A minibinder against a Spirochaetota anti-sigma factor antagonist

The binder covers a mostly helical surface of this anti-sigma factor antagonist from Spirochaetota. Leucines and phenylalanines make one side of the site greasy, while serines, threonines and a few charged residues line the rest. All structures and binding effects described here are computed, and none is measured.

Target sequence: MEPINIKDTLKINPVKSLDIEGAIVLELEGYLDTYNSKSFQQYMSEVIDEGFKYVVVDCQNLNYVSSTGIGSFTSFNRMLMQKKGELILVKMIPKVYEVFKLLGFLSFFKIFSTFDEAKDFLKNKKSGGESTQTTVSEAVSENSIFPLTSNCPVCSKDLRFSKPGKFRCPSCKSILSVTDDGKIEKV

Starting binder, 66 residues: HHQQQQQEEAEEQLEAIILETYKQIYPFLGDKEDKDYFMEPLKAAAKKNPILKRVYKIFLRELRQQ

Co-folded model of the target and the binder:
């Protein structure tokens, strides 16, 4: 695959950094919006036509996704599922992640915080999943939104939550309730 | 009761934002297969979230009226 710069707003850099057959990493940089979403879909169709089935999208430098950009991801996910492949999103910045959560898409997409998690997921899928480790169930997807970085609603200290539950803020000592979908409330 | 009223207004604003977003995505999807596929996660999310359930029902009703 060749790198592309769609309308000077979205750069896509294909990287072959996985030792997994049929896998590719796409590093996205910039904005995925209404203006470039159709061109993005066309590039993704070319990735599939080249024979890639396992596509890891590195979202670390993806600073914005519009409604049509999300639509492009759903279309791409469908095309890969039809080829018995996987679309995996990694390193989403908090702003973009919250949009996917808001719309109800967290359990629909395979979303991981790190590249290594995506790699492990793909290796387990190819090996038949003998591990008693996490499968790609909706419950696993809910757990994959953690670790969650957010601010204490009382004192605004940056906090990291490894799982849902009740936690005590180390700064203001308030008791916080963290839900499965990442909502944080003072108890 | 003042705090409860503010929460209800915030939920209505959130529902409106989500609904408008679904309405922007749907016509962008070019064919029926993409549209049907898009609807499946919305239905699944609606089973787990009361806000998304209300939005999903309104969205379906608006699609049928077109």
């Amino acid at each position: 695959m060749e790198p592309i710069n769609i309308k000077d707003t979205l750069k896509i850099n294909p990287v072959k950094s996985l030792d997994i057959e049929g896998a590719i990493v796409l590093e996205l940089e910039g904005y995925l919006d209404t203006y470039n979403s159709k061109s993005f879909q066309q590039y993704m169709s070319e990735v599939i036509d080249e024979g890639f089935k396992y596509v890891v999208v590195d979202c670390q430098n993806l600073n914005y996704v519009s409604s049509t950009g999300i639509g492009s991801f759903t279309s791409f996910n469908r095309m890969l599922m039809q080829k018995k492949g996987e679309l995996i999103l990694v390193k989403m910045i908090p702003k973009v992640y919250e949009v996917f959560k808001l719309l109800g898409f967290l359990s629909f997409f395979k979303i991981f915080s790190t590249f290594d998690e995506a790699k492990d997921f793909l290796k387990n899928k190819k090996s038949g999943g003998e591990s008693t480790q996490t499968t790609v169930s909706e419950a696993v997807s809910e757990n994959s939104i953690f670790p969650l970085t957010s601010n204490c609603p009382v004192c605004s200290k940056d906090l990291r939550f490894s799982k849902p539950g009740k936690f005590r803020c180390p700064s203001c000592k308030s008791i916080l309730s963290v839900t499965d979908d990442g909502k944080i409330e003072k108890v | 009761h003042h705090q409860q009223q503010q929460q209800e207004e915030a939920e209505e604003q959130l529902e409106a934002i989500i609904l408008e977003t679904y309405k922007q995505i749907y016509p962008f999807l070019g064919d029926k297969e993409d549209k049907d596929y898009f609807m499946e996660p919305l239905k699944a999310a609606a089973k787990k979230n009361p806000i998304l359930k209300r939005v999903y029902k309104i969205f379906l009703r608006e699609l049928r009226q077109q």

The binder's first helix runs from target L102 and L103 past S67 to K38, and its second lies against target S75, R78, F105 and F108. Changes always refer to the binder, and each design is built on and compared with the working design, the best so far.

The first design combines I18V, D34E and L42R, and its predicted engagement of the target wanes sharply. Originally, I18 on the first helix rests against target L102 and L103. On the second, D34 bonds to target S75 and R78, and L42 meets target F105. The variant yields no reliable pose, so its contacts are unknown. A charged arginine beside a phenylalanine is a plausible problem, but the changes cannot be separated. The starting binder stays.

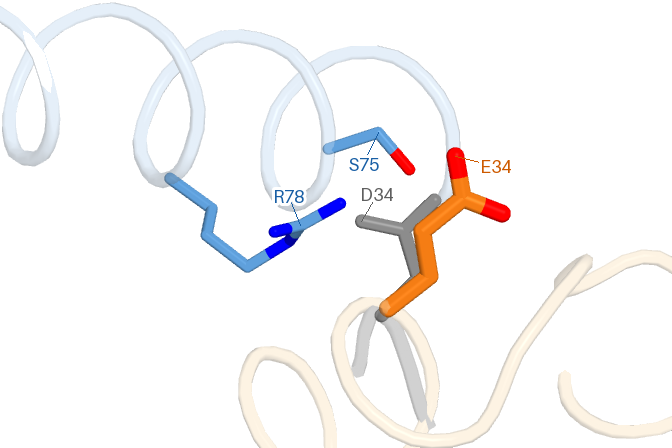
D34E near target S75 and R78, with the variant laid onto the earlier pose, the old side chain gray, the new one orange and target residues blue. Each close-up shows one of several predicted models, with close polar atoms joined by dashes; the text counts only contacts that most of the models share.

When it comes to P41M, in the second helix, predicted binding gets better. Proline touches target F105 and F108, and methionine keeps these while reaching T74 and F109. Binder A44 also settles against target F108, although Y37 loses contact with it and packs less against N77. A long, flexible, nonpolar side chain probably fills this aromatic patch more fully, and removing proline may also steady the helix. P41M enters the working design.

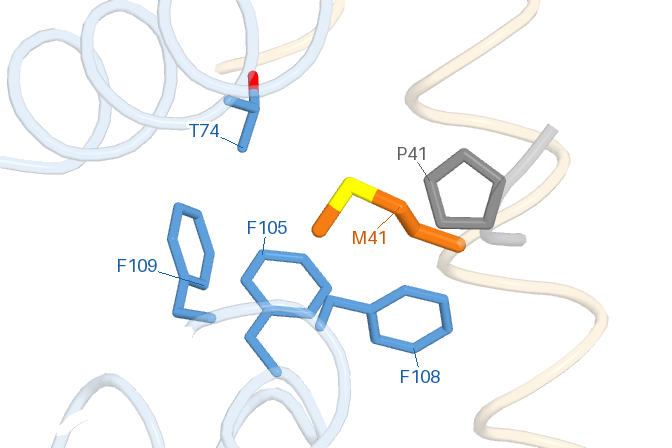
P41M with target T74, F105, F108 and F109.

Together, I17R, F38L and K48Q likely leave complex formation unaffected. Position 17 on the first helix only grazes target L102 with either side chain. On the second helix, L38 takes over the contact of F38 with target F105, while Q48 trades a faint touch on target S107 for no lasting partner. Binder F28 loses target S72 and L42 loses target F105, without evident cost. None of these changes is kept.

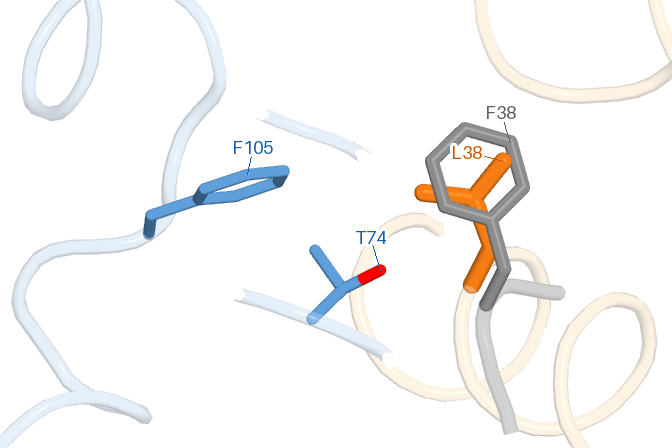
F38L with target T74 and F105.

What is modeled next is K48Q alone, and it appears to leave binding unaffected. Where lysine brushes target S107, glutamine now lies against target G104 and hydrogen-bonds to its backbone. An exposed bond may gain little over bonding to water, and K48 stays.

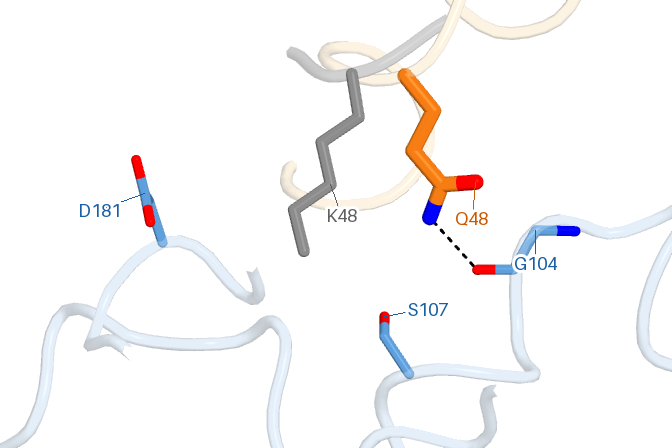
K48Q with target G104, S107 and D181.

Predicted engagement by the Q24E variant persists essentially unchanged. Both side chains extend from the first helix to touch and hydrogen-bond with target S67. A serine hydroxyl can donate to an amide or a carboxylate, which may explain the indifference. Q24 is retained.

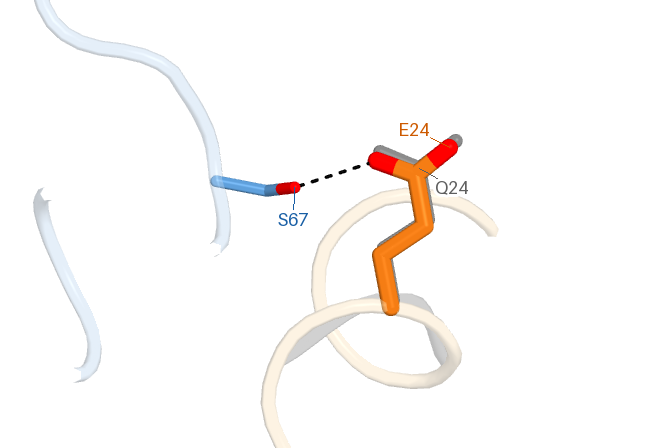
Q24E with target S67.

With E40V, modeled binding stays about where it was. Glutamate and valine at this second-helix position both merely skim target F108, so the added hydrophobicity seems to find little to bury. The change is set aside.

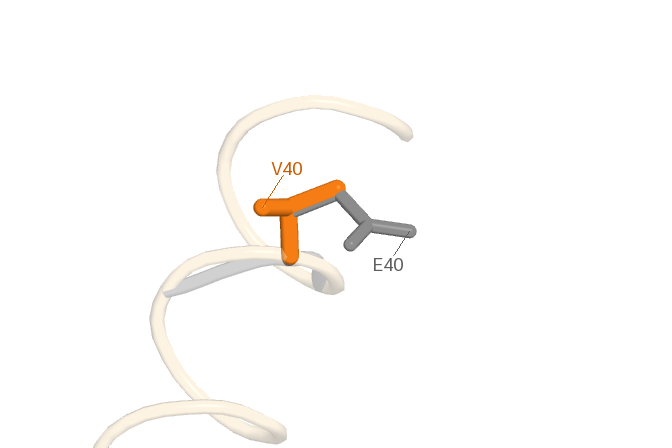
E40V, with the old binder laid onto the new pose and no target residue close enough to draw.

E33D likely makes little difference to complex formation. E33, early in the second helix, leans on target R78 and forms a salt bridge with it. The shorter aspartate keeps the touch but loses the bridge, which suggests that this pairing contributes little. E33 remains.

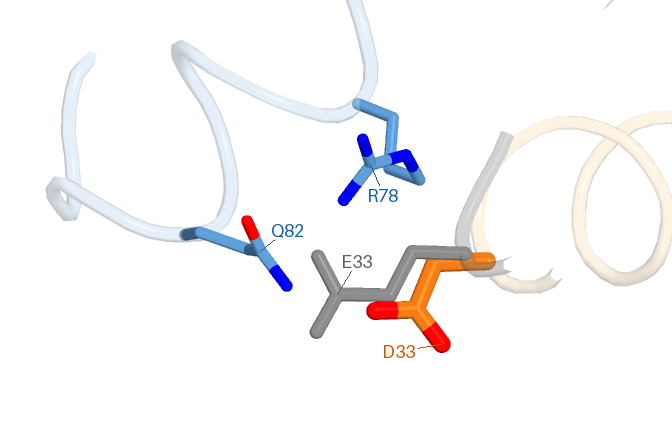
E33D with target R78 and Q82.

The next design models L29T, which appears to impair binding. L29, in the loop after the first helix, sits on target G71, whereas threonine only brushes G71, T74 and S75. Binder Y22 gains target F105, but Q24 packs less against target S67, and F28 loses target S37 and its backbone hydrogen bond to target K38. Leucine probably covers the flat surface at the glycine and supports its neighbors as a short, polar residue cannot. L29 stays.

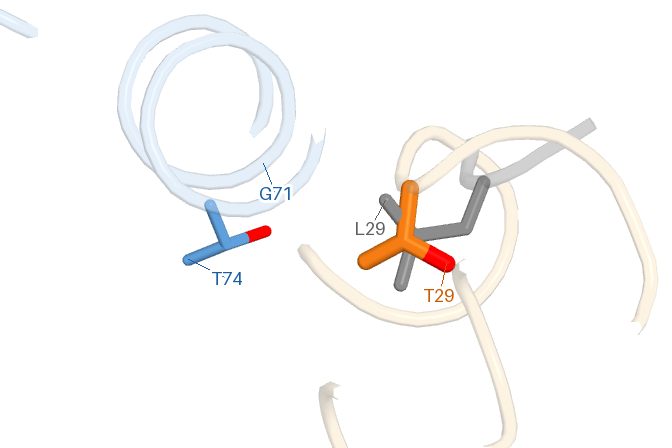
L29T with target G71 and T74.

Engagement by the E33R variant is predicted to hold steady. Arginine still touches target R78, but a like charge replaces the salt bridge. Flexible side chains in water can soften such repulsion, and this again suggests that the charge at position 33 matters little. The working design is unchanged.

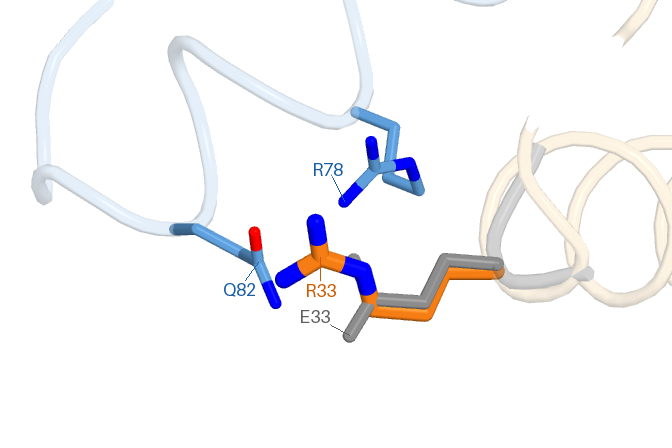
E33R with target R78 and Q82.

For F28L, L42Q and A45G together, predicted binding gets much worse. F28, at the end of the first helix, spans target S37, K38, Q41, T68, G71 and S72, and its backbone bonds to K38. Leucine keeps only T68. On the second helix, Q42 lets go of target F105, and G45 retains just a trace of the alanine's contact with target G104. Binder Q24 also packs less against target S67, while Y22 and Y37 gain target F105 and F108, respectively. Every change gives up nonpolar contact, so the loss may be shared, and all are dropped.

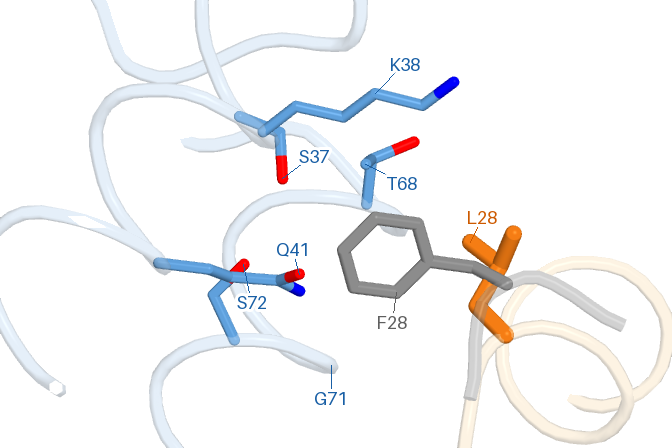
F28L with target S37, K38, Q41, T68, G71 and S72.

The combination of I18V, F28L and D34N likely disfavors complex formation strongly. V18 preserves the contact with target L102. N34 still bonds to target S75 but replaces the salt bridge to R78 with a neutral hydrogen bond, and binder E33 slips off that arginine. L28 again keeps only target T68, and Y22 and Y37 make the same gains as before. The recurring loss points toward a need for the broad ring at position 28, although F28L is not isolated. This design is discarded.

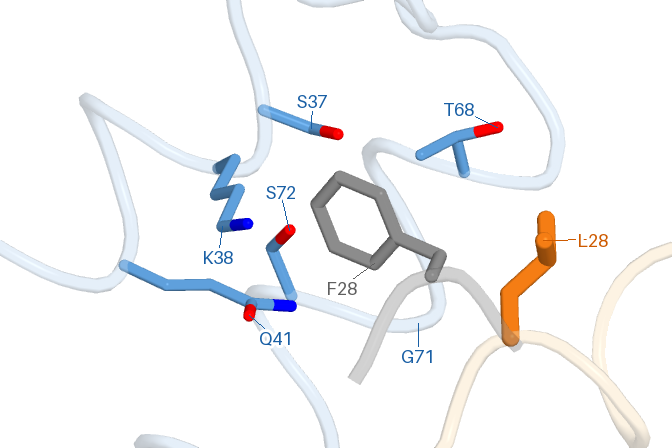
F28L, in the design with I18V and D34N, beside target S37, K38, Q41, T68, G71 and S72.

Modeled on its own, A44G appears to leave binding much as it is. The alanine methyl on the second helix meets target F108, which glycine hardly reaches. That contact seems dispensable, but with no gain A44 stays.

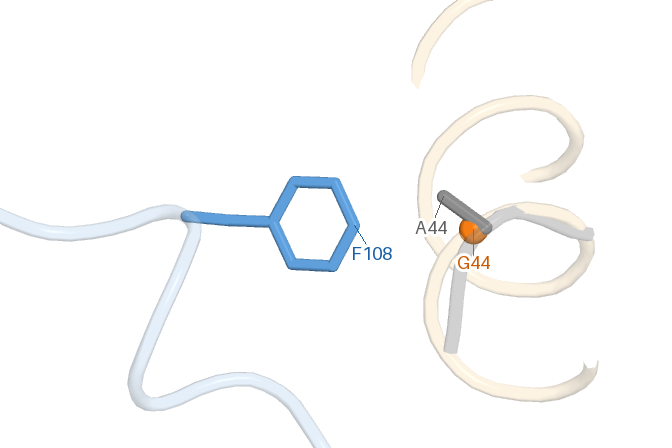
A44G with target F108.

Predicted engagement by the variant carrying F38L, L42V and K48Q intensifies. L38 and V42 both maintain their predecessors' contact with target F105, and binder Y22 now reaches it too. Q48 leaves target S107 to lie against G104 and bond to its backbone. Smaller nonpolar side chains may let the helices close more snugly around the target phenylalanine. K48Q is neutral alone and also alongside F38L and I17R, but L42V is not tried separately, so the credit belongs to the combination. All three changes join the working design.

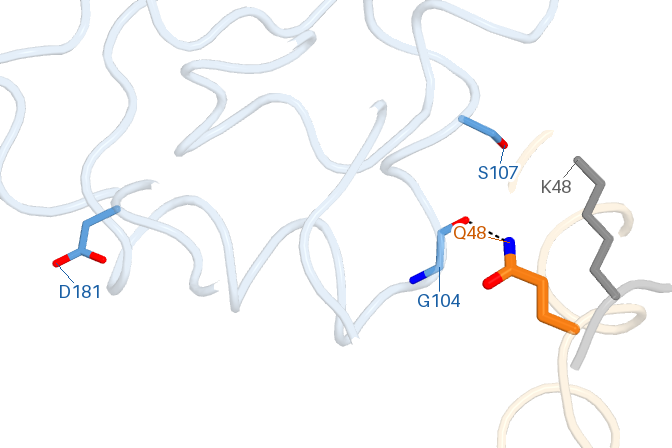
K48Q with target G104, S107 and D181.

When Q24E is made on this background, predicted binding stays where it was. Glutamate again reproduces the glutamine's contact and hydrogen bond with target S67, and Q24 is kept.

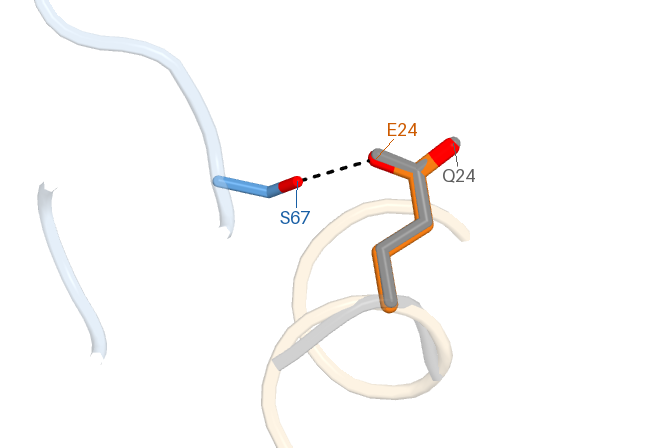
Q24E with target S67.

I17R, T21I and I25M, all on the first helix, likely leave complex formation unaffected. R17 lies more firmly against target L102 than isoleucine does, I21 keeps target S67 and L103, and M25 adds target F105 to S67 and I70. The extra contacts bring no evident benefit, for reasons they do not reveal, and the changes are not adopted.

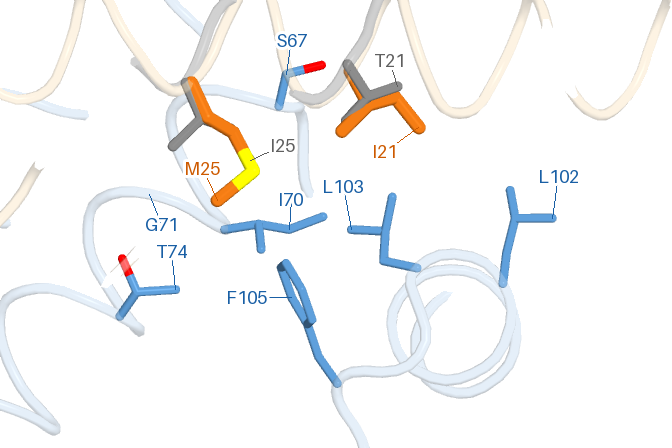
I25M and T21I with target S67, I70, G71, T74, L102, L103 and F105.

What is modeled in this case is Q24M with L29M and M41F, and it appears to impair binding severely. M24 cannot make the hydrogen bond to target S67 and scarcely reaches it. M29 extends from target G71 to T74 and S75, and F41 touches the same target residues as methionine. Binder Y37 gains packing against target N77, while E33 leaves target R78. The lost bond or the fit of a rigid ring could be responsible, but the contacts do not settle it. The working design stands.

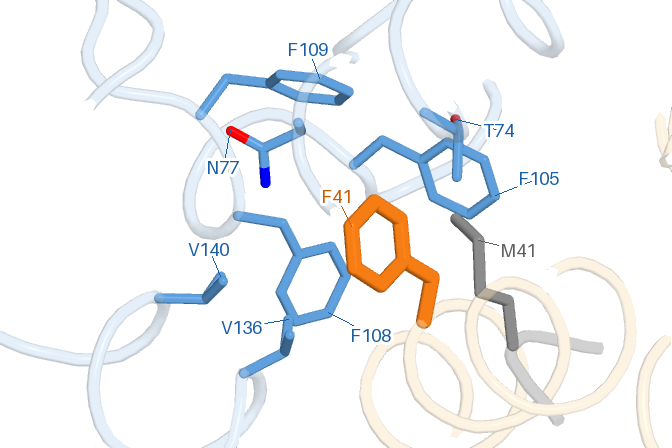
M41F with target T74, N77, F105, F108, F109, V136 and V140.

The best design overall carries F38L, P41M, L42V and K48Q. It is predicted to bind far better than the starting binder, with a confidently modeled interface.

Final sequence: HHQQQQQEEAEEQLEAIILETYKQIYPFLGDKEDKDYLMEMVKAAAKQNPILKRVYKIFLRELRQQ

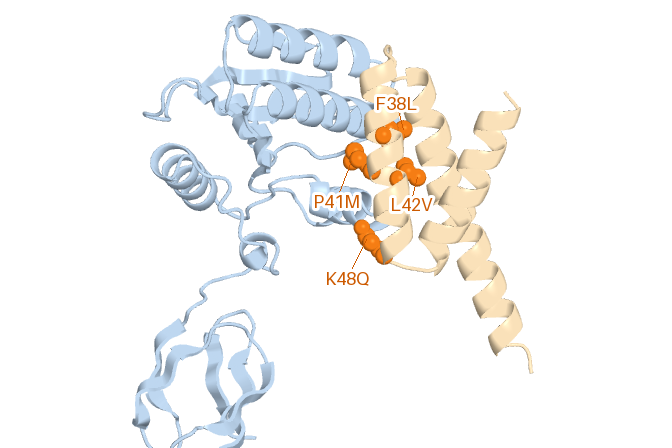
The whole final complex, with the target pale blue, the binder pale orange and side chains that differ from the start as orange spheres.

For this target, the predictions favor nonpolar packing around its F105 and F108: a flexible methionine at binder position 41, with leucine at 38 and valine at 42, accompanied by a glutamine at 48 that bonds to the target G104 backbone. They favor leucine at 29 over target G71. On the weaker evidence of combined changes, they also favor phenylalanine at 28, a hydrogen-bonding side chain at 24 for target S67, and aspartate at 34 for target S75 and R78. Binder L14, I18 and Y22 cover target L102 and L103 in the final model, while positions 33, 40 and 44 tolerate the changes tried. The predictions argue against a short polar residue at 29 and, less certainly, against shrinking 28, placing a polar or charged residue at 42, or combining methionines at 24 and 29 with phenylalanine at 41.